Client: The target is chemotaxis protein CheW from Eubacteriales.

Target sequence: MNENINASTALDDLMGRFLTFYIGDTIYGVELLHVLEIISIQAITSVPKVPNYIKGIINLRGKIVPVVDVRLKLGKEEREYDERTCIIVVSIDEMSVGLIVDRVSEVVDIDNVGLSAPPELSSSSTNQYLSSIAKIEDKVILNIDLERFFFEEIGGIL

Starting binder: MKKLLKLKSDEPVKDEEEFLKILEKFKKKGEDSFFIYAYEDEEDGKKYLRMMAIDDGDIYFYRLEI

All structures and outcomes here are computed predictions, not measurements.

The first step is D10→F, in the binder's first strand. What happens?

Consultant: The starting design has no reliably modelled placement on the target, so D10 has no contacts to describe. The edit ranks lower and is dropped. The variant has no dependable placement either, so contacts cannot explain the difference.

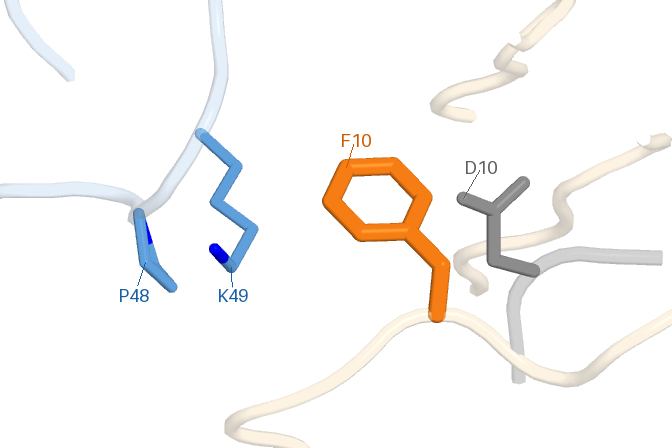
D10→F near target P48 and K49, with the old side chain gray, the new one orange and target residues blue. In every panel, a dashed line is a polar contact in that particular model; the discussion ignores those that don't recur across predictions.

Client: What about F35→L together with Y37→M, in the second strand?

Consultant: Neither original residue has a defined partner yet. The pair is predicted to be tolerated, with no real gain, and the starting sequence remains the working design. The binder's position is still uncertain, which reveals little about either edit.

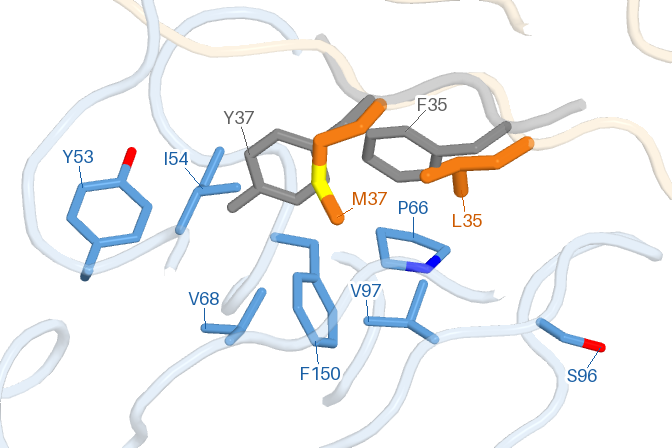
F35→L and Y37→M, with target residues including I54, P66, V97 and F150.

Client: And A38→P, in the same strand?

Consultant: A38 likewise has no assignable contacts. The modelled interface improves, and P38 enters the working design. The binder now adopts a well-defined pose, with P38 against target E153. Proline restricts the backbone, so it may hold this strand in a shape that suits the target.

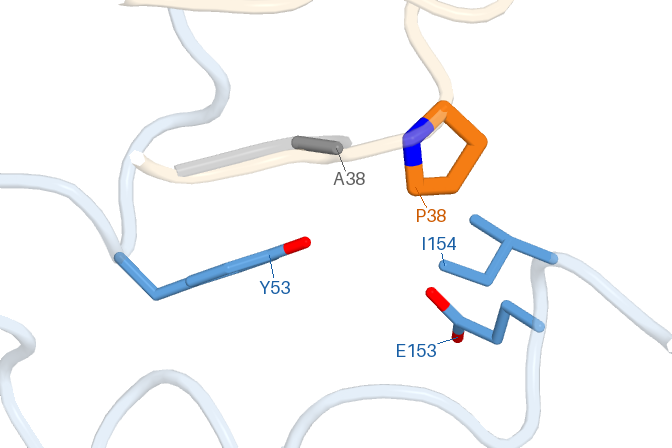
A38→P with the two binders superimposed, beside target Y53, E153 and I154.

Client: Binder F34, also in that strand, rests against target E94 and M95. What does F34→A do?

Consultant: It ranks about the same, so F34 stays. Alanine only grazes target M95, and binder L20 and L49 lose their contacts with target I157. The ring apparently contributes little at this stage.

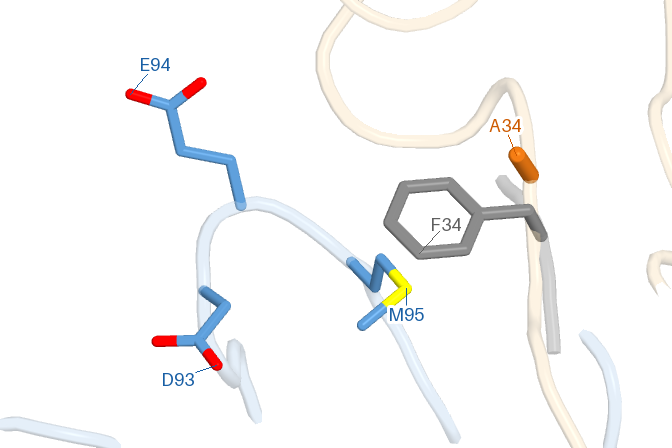
F34→A beside target D93, E94 and M95.

Client: Binder Y37 hydrogen-bonds to the backbone of target K49 and lies against V50, P51 and I54. How does Y37→T fare?

Consultant: It is predicted to weaken binding greatly and is discarded. The binder no longer settles into a reliable pose. Threonine keeps a hydroxyl but is probably too short to reach that backbone or cover the nonpolar patch beside it.

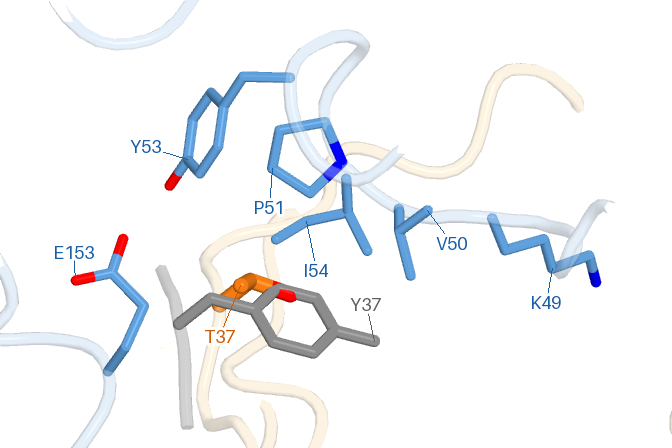
Y37→T, with target residues including K49, V50, P51 and I54.

Client: In the binder's fourth strand, I59 only brushes target V47 and I57. What about I59→K?

Consultant: The variant ranks far lower, so I59 remains. No trustworthy pose survives. Although the original contact is light, its surroundings are hydrophobic, and burying a lysine's charge there is likely to be costly.

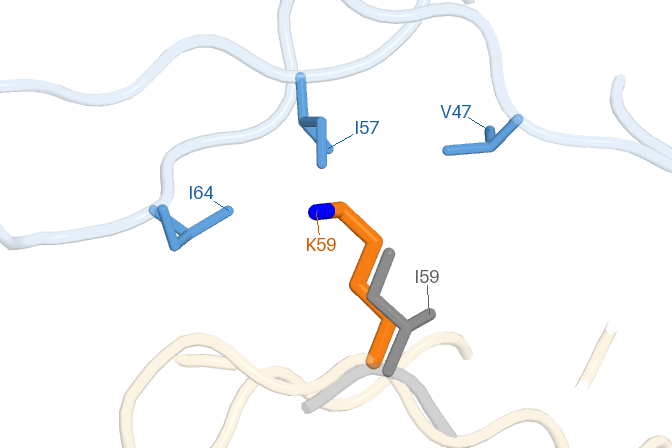
I59→K with the two binders superimposed, near target V47, I57 and I64.

Client: L20, in the binder's helix, touches target I157. What comes of L20→F?

Consultant: The edit is predicted to be tolerated but brings no advantage, and it is not kept. F20 makes no consistent contact with the target, which suggests that the leucine's contact is dispensable.

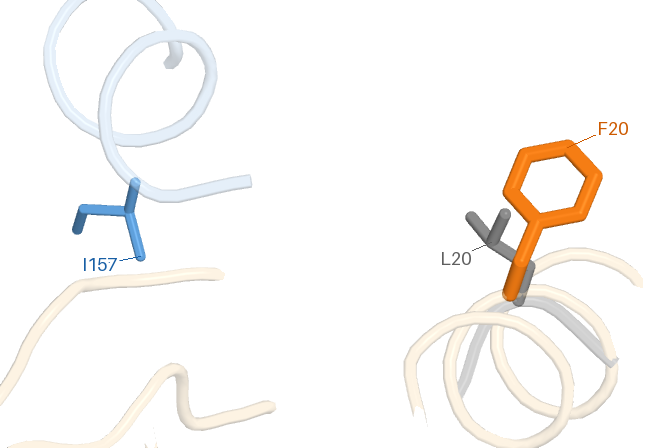
L20→F near target I157.

Client: Binder D10 now sits just within reach of target K49. What does D10→E give?

Consultant: The modelled interface deteriorates sharply, and D10 stays. The binder's placement becomes uncertain again. Glutamate keeps the charge and adds only a methylene group, and the faint original contact does not explain so large an effect.

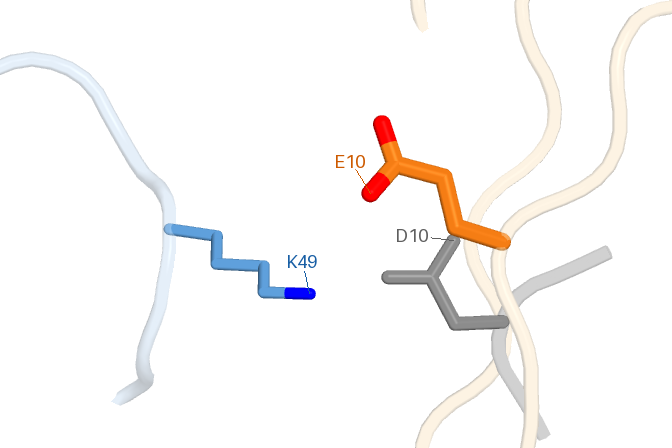
D10→E near target K49.

Client: Binder F35 sits among target I54, P66, V68, M95, V97 and F150. What happens with F35→L alone?

Consultant: It outperforms the working design in silico by a wide margin and is carried forward with P38. L35 keeps those partners except V68. Binder F19 and L49 gain contact with target L158, and binder I54 with target P66, while binder L20, I36 and Y39 lose target I157, L158 and P51, respectively.

The smaller, more flexible leucine may fit this hydrophobic patch more comfortably and let its neighbours settle. Its earlier appearance included Y37→M and lacked P38, either of which could have hidden the benefit.

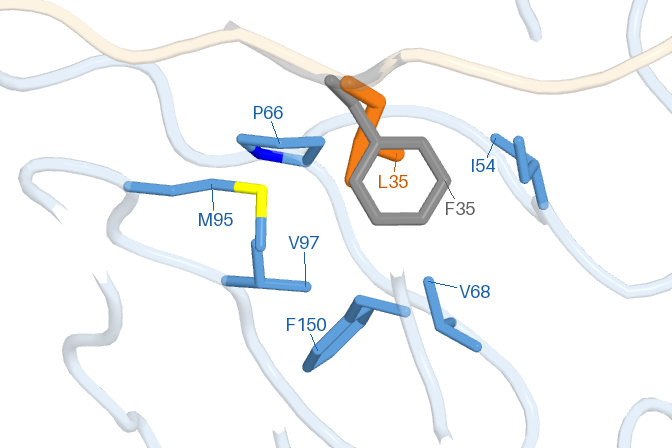
F35→L among target I54, P66, V68, M95, V97 and F150.

Client: F61, in the binder's fourth strand, leans on target V47 and P48. How about F61→E?

Consultant: That is predicted to be severely damaging, and F61 is retained. The variant has no dependable pose. A carboxylate is probably a poor match for these nonpolar partners, and it might also unsettle the binder's own fold.

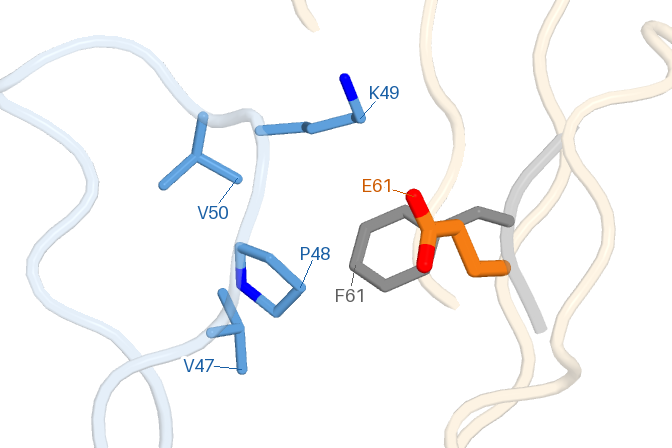
F61→E with the two binders superimposed, near target V47, P48, K49 and V50.

Client: L23, in the binder's helix, has no lasting contact with the target. What does L23→F change?

Consultant: It underperforms badly in silico and is set aside. F23 does reach target L158, so an added contact is no guarantee of improvement. The ring may crowd the packing around the helix, though the contacts do not establish that.

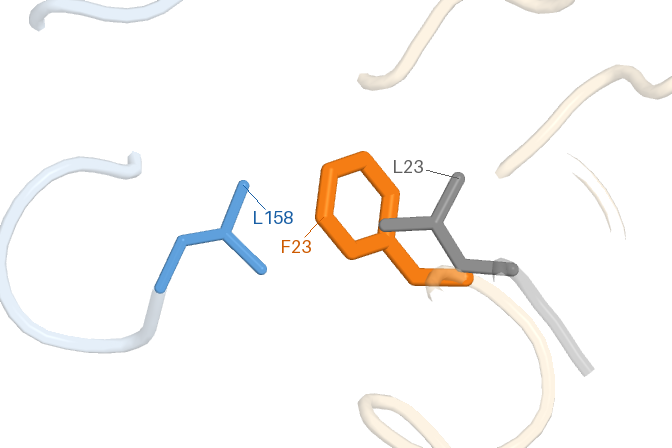
L23→F near target L158.

Client: With L35 in place, binder F34 touches target M95. How does F34→A fare in this setting?

Consultant: This time it ranks lower, so F34 stays. Alanine again hardly reaches M95. Binder K27 gains contact with target D93 and M95, while binder E43 loses a salt bridge to target K49. The ring seems to matter more beside L35, showing that tolerance can depend on the surrounding sequence.

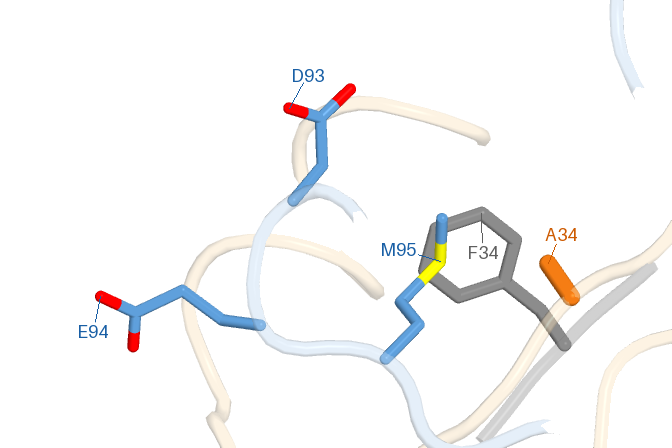
F34→A alongside target D93, E94 and M95.

Client: The next step is Y37→W, replacing the tyrosine that bonds to the target's K49 backbone and covers V50, P51 and I54. What is the result?

Consultant: Binding is predicted to weaken greatly, and Y37 is kept. Tryptophan covers the same patch but loses the hydrogen bond. Binder Y39 also loses target K49 and V50, and binder D41 its salt bridge to K49, while binder L7, D10 and F61 gain contacts around target P48 and K49. Together with the threonine result, this suggests a need for both a ring and a well-placed hydroxyl.

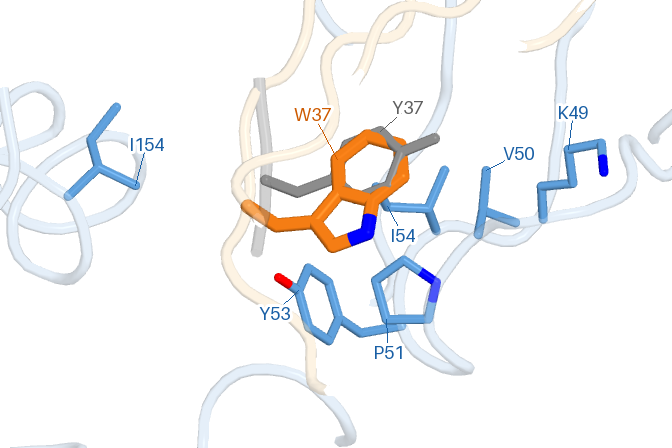
Y37→W, with target residues including K49, V50, P51 and I54.

Client: S33, in the binder's second strand, touches target P66 and hydrogen-bonds to the backbone of target S96. What about S33→L?

Consultant: The modelled interface deteriorates greatly, so S33 remains. L33 touches target I64 instead, and the whole pose shifts. The hydrogen bonds from binder positions 33 and 37 both disappear, and contacts near the target's C-terminus rearrange. Leucine is bulkier and lacks a hydroxyl, so it probably pushes the strand out of alignment.

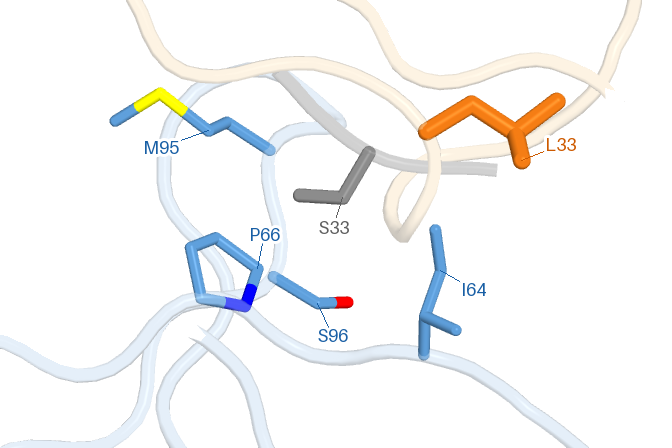
S33→L near target I64, P66, M95 and S96.

Client: In the binder's helix, E16 grazes target I157 and L158, while L23 has no regular target partner. How do E16→L and L23→F do together?

Consultant: They rank far lower, and neither is adopted. L16 meets target L158, but F23 finds no stable contact. Binder F19 and L49 lose target L158, and binder F61 loses target V47. L23→F is already predicted to be very damaging alone, so the share due to E16→L is unclear.

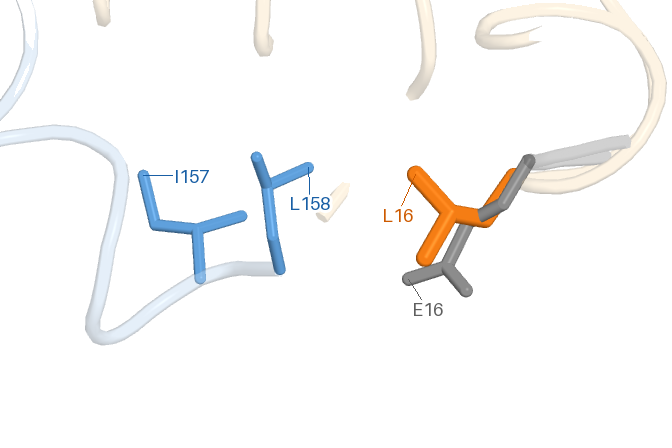
E16→L near target I157 and L158.

Client: Binder loop residue L5 contacts target T45 and I57, and loop residue L7 skims target P48. What follows from L5→V with L7→I?

Consultant: The pair is predicted to be advantageous, and both edits join the working design. V5 lies against target I57 and I64, and I7 sits more firmly on P48, although binder F61 loses target V47 and P48. These beta-branched side chains may fit the nonpolar surface more closely, but neither edit can be credited separately.

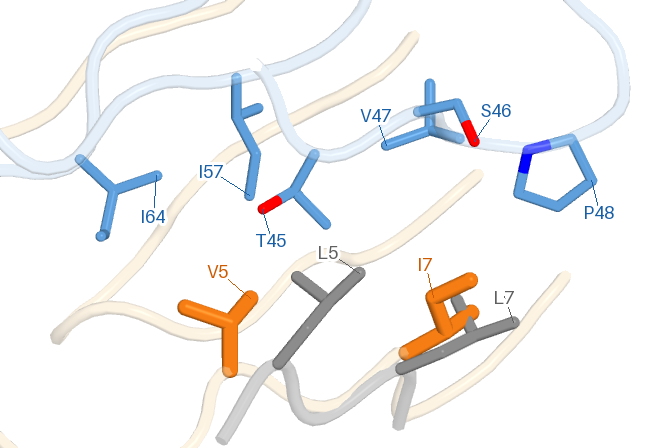
L5→V and L7→I, with target residues including T45, P48, I57 and I64.

Client: Binder E16 now rests on target L158, and G57, in a binder loop, lightly touches target I64. What about E16→L with G57→N?

Consultant: This step underperforms in silico and is not kept. L16 still touches L158, while N57 contacts I64 and hydrogen-bonds to the backbone of target G62 and I64. Those contacts do not explain the decline. Losing glycine's flexibility or glutamate's charge could be responsible, but the two are not separated.

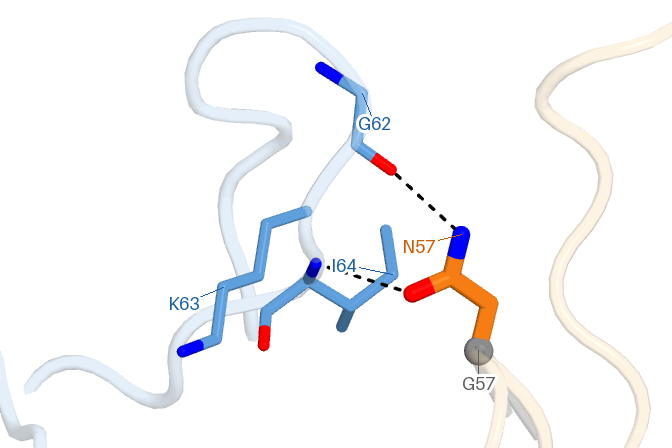
G57→N near target G62, K63 and I64.

Client: Which design ranks highest overall?

Consultant: The one carrying L5→V, L7→I, F35→L and A38→P. It ranks far higher than the start and has a confidently modelled interface.

Final binder: MKKLVKIKSDEPVKDEEEFLKILEKFKKKGEDSFLIYPYEDEEDGKKYLRMMAIDDGDIYFYRLEI

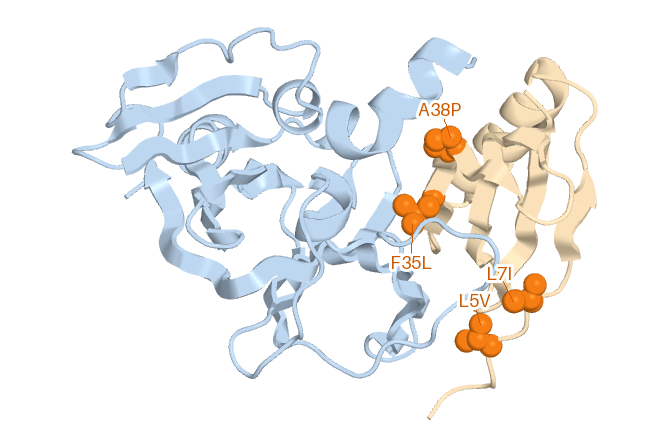
The final complex, with the target pale blue, the binder pale orange and side chains that differ from the start as orange spheres.

Client: What does this target want from a binder?

Consultant: The predictions favor a mostly hydrophobic interface centred on the binder's second strand and anchored by hydrogen bonds to the target's backbone. That means a small polar serine at 33 for target S96, and tyrosine at 37 for target K49 and the adjacent nonpolar patch. Leucine is preferred to phenylalanine at 35, facing target I54, P66, V97 and F150. Proline is favored at 38 and, with L35 present, phenylalanine over alanine at 34.

Around this core, binder V5, I7 and I59 supply aliphatic side chains for the surface formed by target P48, I57 and I64, and binder F19, I36 and L49 cover the target's hydrophobic C-terminal stretch. Binder K27 and D41 form modelled salt bridges with target D93 and K49, respectively.

The predictions disfavor lysine at 59, glutamate at 61, extra bulk at 23 or 33, and threonine or tryptophan at 37. They also favor keeping aspartate at 10, for reasons the contacts leave unexplained.